Substitutions in a minibinder against a bacterial FeoA-like protein

Target, a ferrous iron transporter FeoA-like domain-containing protein: MKTNDICEKTLADMEEGDKARIVKVGGVGAIKRRLLDMGIGRGEVLKVERYAPLKDPIQINIKGYSLALRVSEGRLIRVEEIS

Starting binder, 94 residues: GEEKEREIRRIISLQAAWIAGLVKPDEGPLGRELRRETREIAASPASAAEILPRMRRVHARLTERATPAQKKRFAAAFTALGYLIDRVEELLAQ

Folding the sequences together gives this model.
Amino acid sequence: MKTNDICEKTLADMEEGDKARIVKVGGVGAIKRRLLDMGIGRGEVLKVERYAPLKDPIQINIKGYSLALRVSEGRLIRVEEIS
Amino acid sequence: GEEKEREIRRIISLQAAWIAGLVKPDEGPLGRELRRETREIAASPASAAEILPRMRRVHARLTERATPAQKKRFAAAFTALGYLIDRVEELLAQ
């Protein structure tokens, strides 16, 4: 099994409308704490609603509400696509 | 320079208009104000340096007024506006 090589998918790699389960929330310190405080945690299911103009930030739905994430933040969120 | 200012103004115009669209028209007084303010920011003819403090004031004032339920309801708009503020700050500092 190849992990952390070329096949690992992040939230920033998802297409609009796709759903995924969060496998890992990367990052350290304040950035990771903020993501976790927003409800972005391992095991949660999210959906990408759309990308903003110029493709940053990304609007997602998670835990029954919507929020925006930067593409750079999305790269820290490893996912397993489920649709 | 002039090219940087045009780029920043384009980002503000596009992103603030998109943010306004994240808030439905019938989401109460706070939602209507958030939608109106972001539309006005998107349409503003002012420079990026003049618009930035306005964006900061809108974000701070409305997040301070919002109840926990409203913060959740408008989370996409509030987080997107926060990121737009950060992006404009970064671009002006370059």

The site spanned a target loop from Ala52 to Pro57, strand residues Gln59 and Tyr65 to Leu69, and the charged Arg34, Arg70 and Glu73. Binder helix 1 lay against the loop, and helix 4 followed the strand from Tyr65 onward. All structures and binding effects here were predicted by computation, not measured in experiments.

Each variant was made from, and compared with, the best design so far, called the template. Substituted residues always belong to the binder.

Variant 1. Leu14Arg in helix 1 was paired with Thr79Tyr in helix 4. Leu14 had rested on target Pro53 and Leu54, and Thr79 had hydrogen-bonded to the backbone of target Ala68. The predicted consequence was greatly weakened binding. No reliable bound arrangement emerged. A charge against a nonpolar patch or a bulky ring against the strand could each have been responsible.

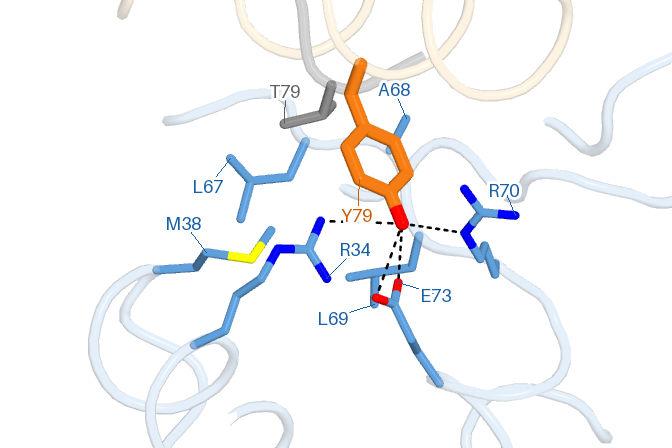
Thr79Tyr, with the old side chain in gray, the new in orange, and target residues including Arg34, Met38 and Ala68 in blue. Here and below, any dashes link polar atoms that lie close in one sampled model; the text counts only contacts that most of the models share.

Variant 2. Arg73Gln and Thr79Gln both lay in helix 4, where Arg73 had no stable target partner and Thr79 bonded to the backbone of target Ala68. The effect on modelled binding was strongly positive, and this became the template. Gln79 kept the bond. Binder Ile11 and Gln15 now packed against target Leu54, Gln15 moved a backbone hydrogen bond from target Pro53 to Leu54, and binder Ala75 left target Tyr65. The longer amide may have let the helices settle more favorably, although neither substitution was tested alone.

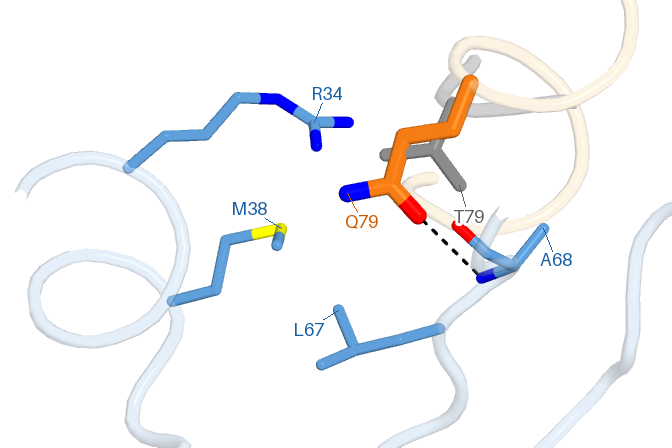
Thr79Gln beside target Arg34, Met38, Leu67 and Ala68.

Variant 3. Trp18Ile came with Gln79Trp. Trp18, in helix 1, had covered target Arg50 to Pro53, Pro57 and Gln59, while Gln79 held the backbone of target Ala68. The pair seemed to hurt predicted binding badly. The binder could not be placed with confidence, perhaps because isoleucine lacks a broad ring face, or because tryptophan crowded the strand.

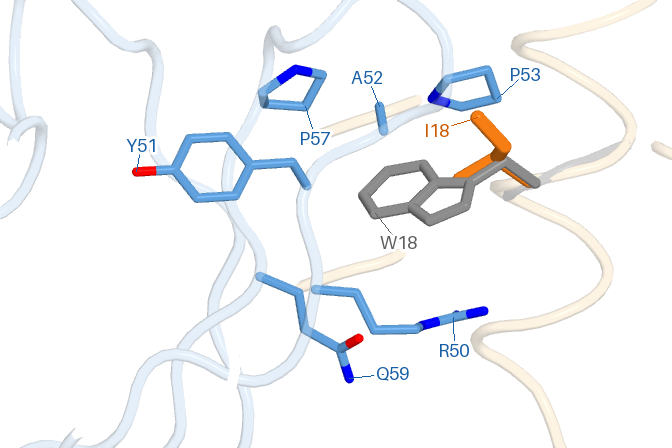
Trp18Ile laid onto the template's pose, near target Arg50 to Pro53, Pro57 and Gln59.

Variant 4. Trp18Phe changed the same loop-covering ring, and Leu62Glu changed a helix 3 residue with no lasting target contact. In a word, the prediction was neutral, and the template stayed. Phe18 met target Arg50, Ala52 and Pro53 but not Tyr51, Pro57 or Gln59, and Glu62 found no partner. A smaller aromatic ring apparently supplied enough packing.

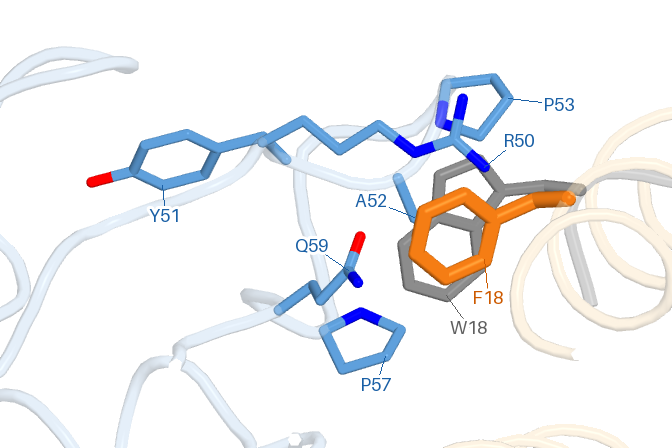
Trp18Phe with target Arg50 to Pro53, Pro57 and Gln59.

Variant 5. Ile11Gln and Gln15Asp altered helix 1. Both old residues had touched target Leu54, and Gln15 had hydrogen-bonded to the target backbone at Leu54 and Asp56. The computed consequence was preserved binding, and neither was kept. Gln11 still lay against Leu54, whereas Asp15, shorter and lacking an amide donor, only grazed the loop. A new bond from binder Arg87 to the backbone of target Asp56 may have compensated.

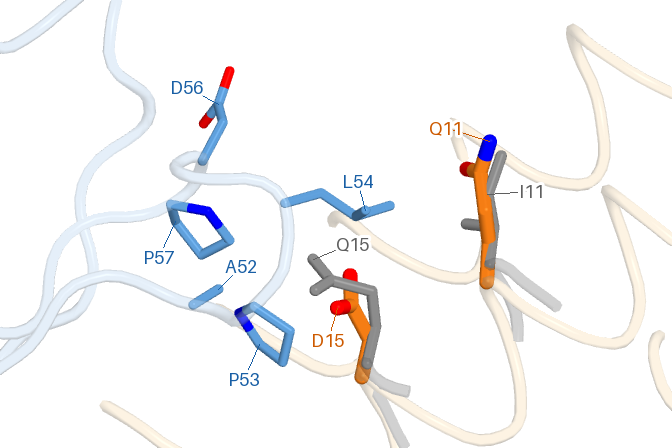
Gln15Asp and Ile11Gln near target Pro53, Leu54 and Asp56.

Variant 6. Ala76Tyr and Gln79Val altered helix 4, where Ala76 had sat against target Ser66 and Leu67 and Gln79 had bonded to target Ala68. The effect on predicted binding was strongly negative. No dependable complex was obtained. Tyrosine probably needed more room than the strand allowed, and valine's side chain cannot hydrogen-bond, but their contributions were not separated.

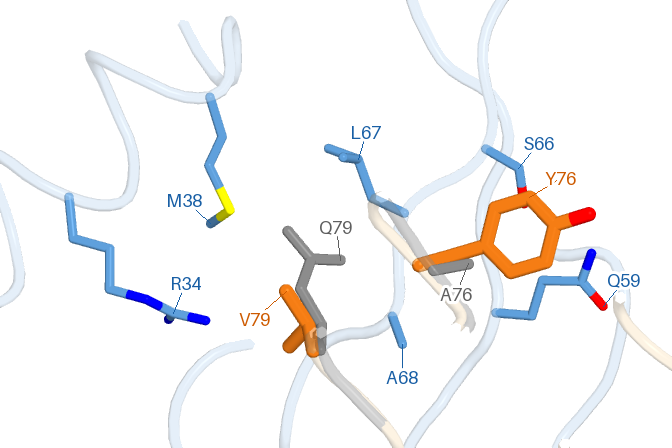
Ala76Tyr and Gln79Val laid onto the template's pose, near target Ser66, Leu67 and Ala68.

Variant 7. Arg87Asp reversed the charge of a helix 4 residue that had made no consistent target contact. It seemed to help modelled binding and was carried into the template. Asp87 formed a salt bridge with target Arg70, replacing the one from binder Asp86, and binder Tyr83 gained a backbone hydrogen bond to Arg70. An acid here probably suited that arginine better than another positive charge did.

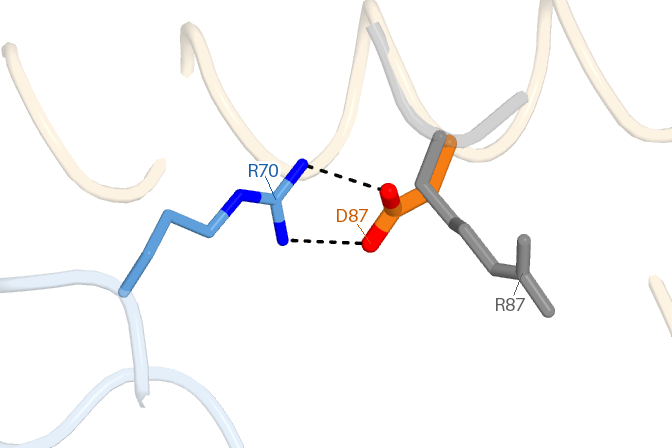
Arg87Asp beside target Arg70.

Variant 8. Asp87Phe put an aromatic ring in place of the acid paired with target Arg70. In short, predicted binding was far worse. Phe87 leaned on target Pro57, the binder shifted, and both the salt bridge and the backbone bond from binder Tyr83 to Arg70 disappeared. The new nonpolar contact apparently could not replace these polar links.

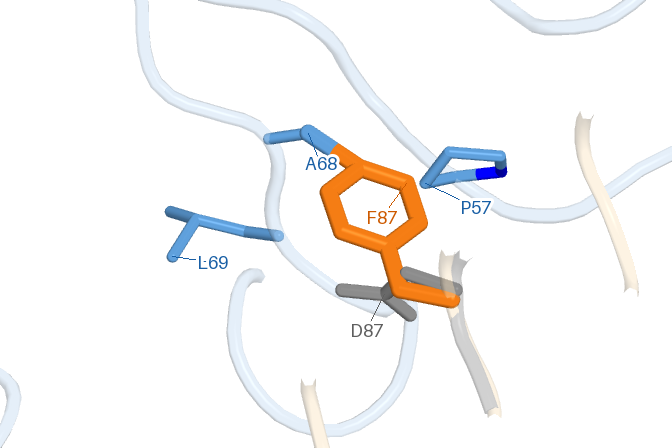
Asp87Phe, with the old binder laid onto the new pose, near target Pro57, Ala68 and Leu69.

Variant 9. Trp18Tyr was combined with Gln79Val. Trp18 had covered target Tyr51 to Pro53, Pro57 and Gln59, and Gln79 had bonded to target Ala68. The predicted consequence was much weaker binding. Tyr18 contacted target Arg50 to Pro53, and Val79 touched Ala68 without a hydrogen bond. Binder Gln15 lost its bond to target Leu54, and binder Tyr83 lost its hold on Ala68. Since phenylalanine had been tolerated at position 18, valine was the likelier cause, though the tyrosine hydroxyl could not be excluded.

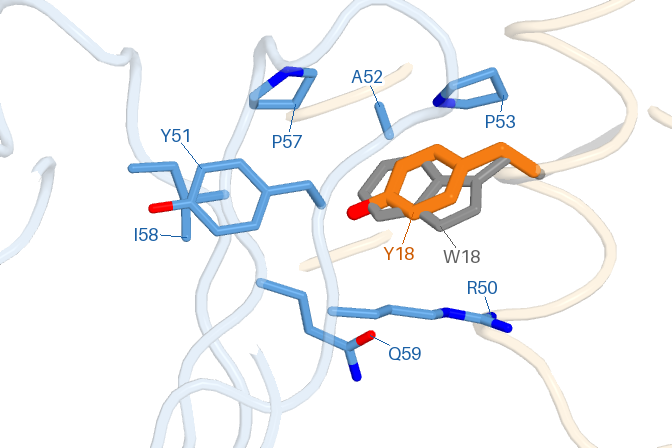
Trp18Tyr among target Arg50 to Pro53 and Pro57 to Gln59.

Variant 10. Arg6Ala in helix 1 and Leu62Glu in helix 3 replaced residues without stable target contacts. The effect on computed binding was neutral, and the template was unchanged. Neither new side chain engaged the target, which probably explained why the shift in charge mattered little.

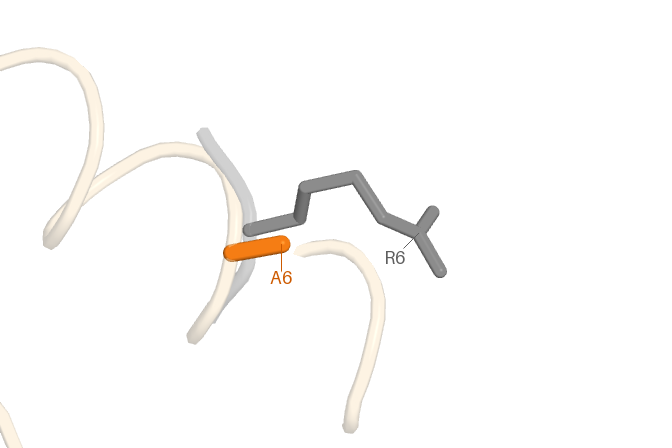
Arg6Ala, with no target residue close enough to draw.

Variant 11. Gly1Ser at the amino terminus accompanied Arg65Gln in helix 3, and neither position had a regular target partner. The pair seemed not to matter for predicted binding and was not retained. Ser1 and Gln65 also stayed off the interface, so their polar groups presumably had nothing to add.

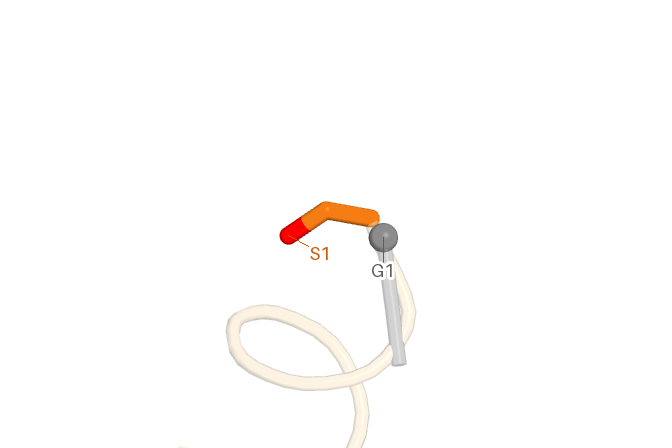
Gly1Ser, with no target residue in drawing range.

Variant 12. Ala76Met and Tyr83Gly changed helix 4. Ala76 had packed against target Ser66 and Leu67, with a backbone-to-backbone bond to Ser66. Tyr83 had contacted target Pro57 and Ala68 to Arg70, with hydrogen bonds to Arg34, Ala68 and Arg70. Summed up, the prediction was far worse. The binder had no trustworthy placement. Glycine removed a well-connected ring and may have loosened the helix, while methionine may have pushed the backbones apart.

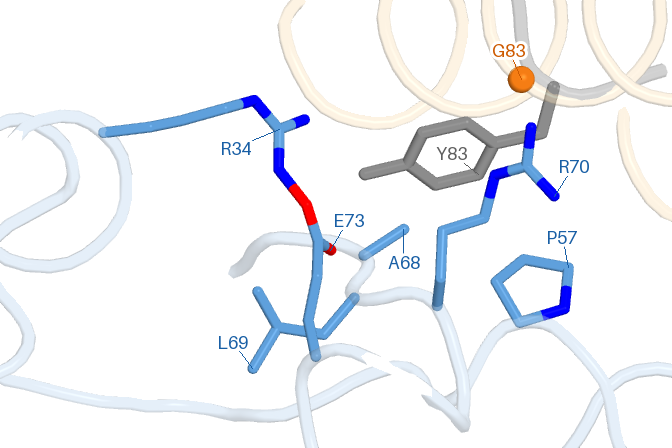
Tyr83Gly with target Arg34, Pro57, Ala68 to Arg70 and Glu73.

Variant 13. Gln70Glu added a negative charge at a helix 4 position with no persistent target contact. The modelled consequence was preserved binding, and the template stood. Binder Glu70 gained no partner, suggesting that an extra acid on this helix was of little use without a target charge in reach.

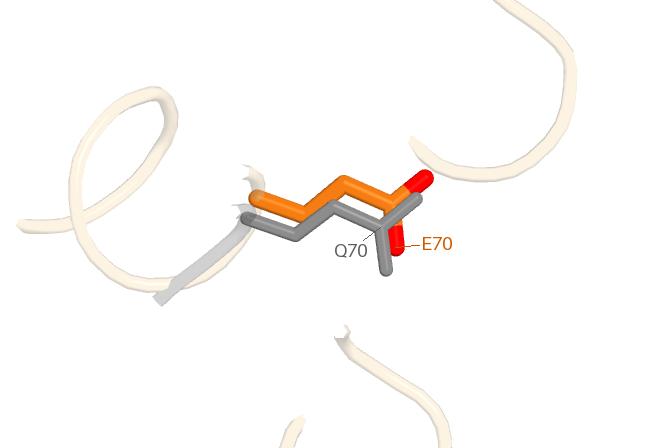
Gln70Glu, with no target residue near enough to show.

Variant 14. Ala80Glu was paired with Asp86Asn in helix 4. Ala80 had lightly brushed target Pro57 and Ala68, and Asp86 had only just reached target Arg70. The effect on predicted binding was strongly negative. No convincing bound position was found. A long, charged side chain probably fitted poorly in the small space at position 80, although losing the acid at 86 could also have contributed.

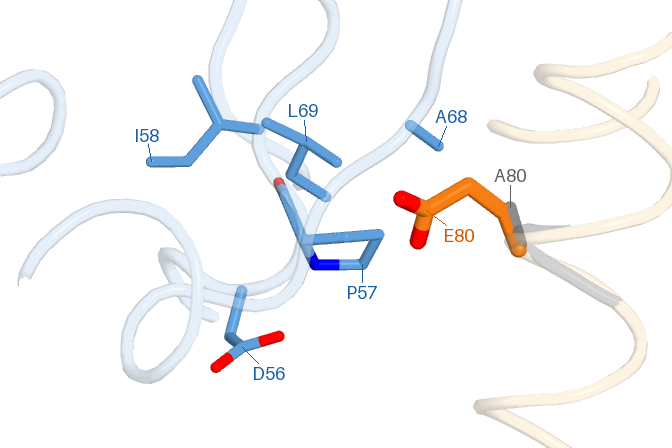
Ala80Glu laid onto the template's pose, near target Asp56, Pro57 and Ala68.

Variant 15. Ala80Gly removed the methyl group that lay near target Pro57 and Ala68. It seemed not to matter for computed binding and was not carried forward. Gly80 kept only a faint contact with Ala68, consistent with a position where small size mattered more than packing.

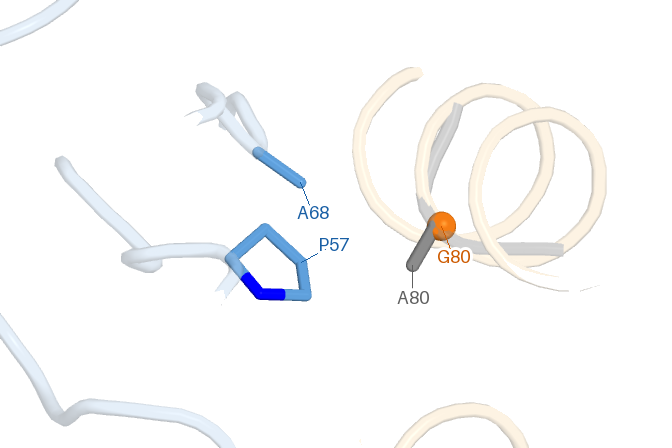
Ala80Gly beside target Pro57 and Ala68.

Variant 16. Trp18Phe, this time alone, shrank the ring lying over target Tyr51 to Pro53, Pro57 and Gln59. In a word, the prediction was neutral, and the template kept tryptophan. Phe18 rested on target Arg50, Ala52 and Pro53, and binder Gln15 lost its bond to target Leu54. That bond and the wider reach of the indole both appeared dispensable.

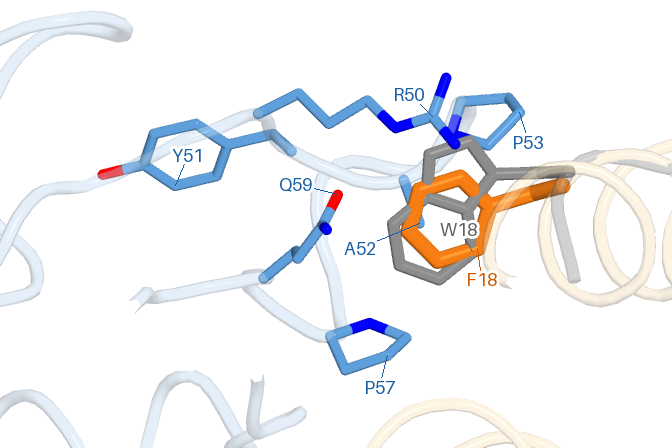
Trp18Phe near target Arg50 to Pro53, Pro57 and Gln59.

Variant 17. Gly1Ser was combined with Ile51Val in helix 3, both at positions lacking steady contact with the target. The predicted consequence was preserved binding, and neither was adopted. The new residues also remained outside the interface, and the binder apparently tolerated the slightly smaller valine.

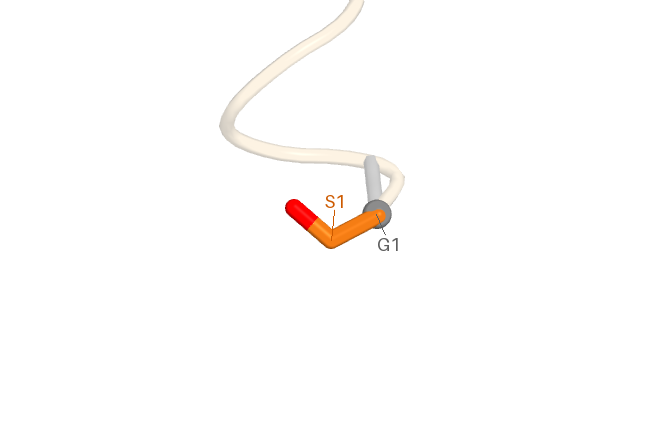
Gly1Ser, with no target residue close enough to appear.

Variant 18. Leu14Phe enlarged a helix 1 residue resting on target Pro53, and Asp87Glu lengthened the acid paired with target Arg70. The effect on modelled binding was strongly negative. Phe14 still met Pro53, but Glu87 held no stable contact, and binder Tyr83 lost its backbone bond to Arg70. The salt bridge seemed to depend on side-chain length as well as charge, though a cost from Phe14 remained possible.

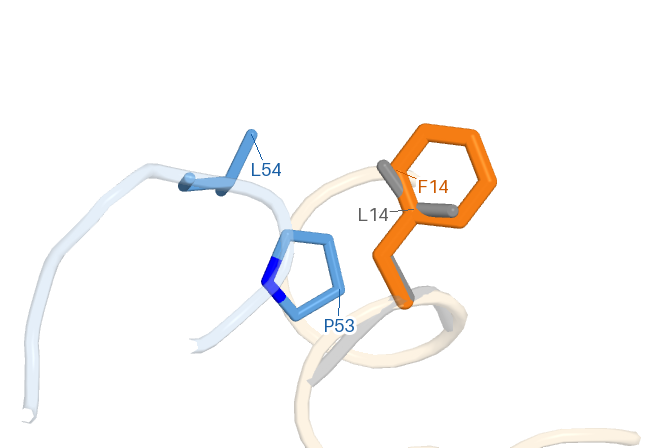
Leu14Phe beside target Pro53 and Leu54.

The best design overall was variant 7, which carried Arg73Gln, Thr79Gln and Arg87Asp. Its predicted binding was far better than that of the start, and its interface was modelled with confidence.

Final binder: GEEKEREIRRIISLQAAWIAGLVKPDEGPLGRELRRETREIAASPASAAEILPRMRRVHARLTERATPAQKKQFAAAFQALGYLIDDVEELLAQ

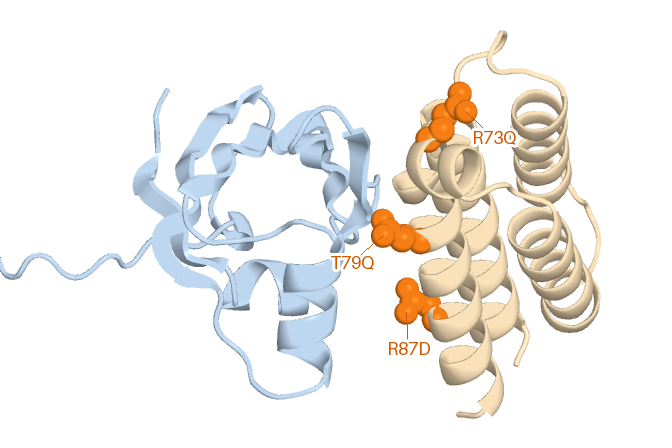
The whole final complex, with the target in pale blue, the binder in pale orange, and side chains that differ from the start as orange spheres.

Against the target loop, the predictions favored an aromatic ring at binder position 18, where tryptophan and phenylalanine served about equally over target Ala52 and Pro53. Binder Ile11, Leu14 and Leu22 added packing on target Leu54, Pro53 and Gln59, respectively. Binder Gln15 bonded to the loop backbone, although it could be replaced together with Ile11 at little predicted cost.

Along helix 4, the favored design had Lys72 against target Tyr65, a small Ala76 close to target Ser66, and Gln79 hydrogen-bonding to the backbone of target Ala68. Alanine or glycine suited position 80. Binder Tyr83 combined ring packing with hydrogen bonds between target Arg34, Ala68 and Arg70. Asp87, paired with target Arg70, was the only gain traced to a single substitution.

The predictions disfavored phenylalanine at binder position 87. From paired substitutions, and so less certainly, they also argued against large residues at 76 and 80, aromatics or valine at 79, glutamate at 87, arginine or phenylalanine at 14, and loss of the ring at 18 or 83. Variants that changed only positions away from the interface left predicted binding about the same.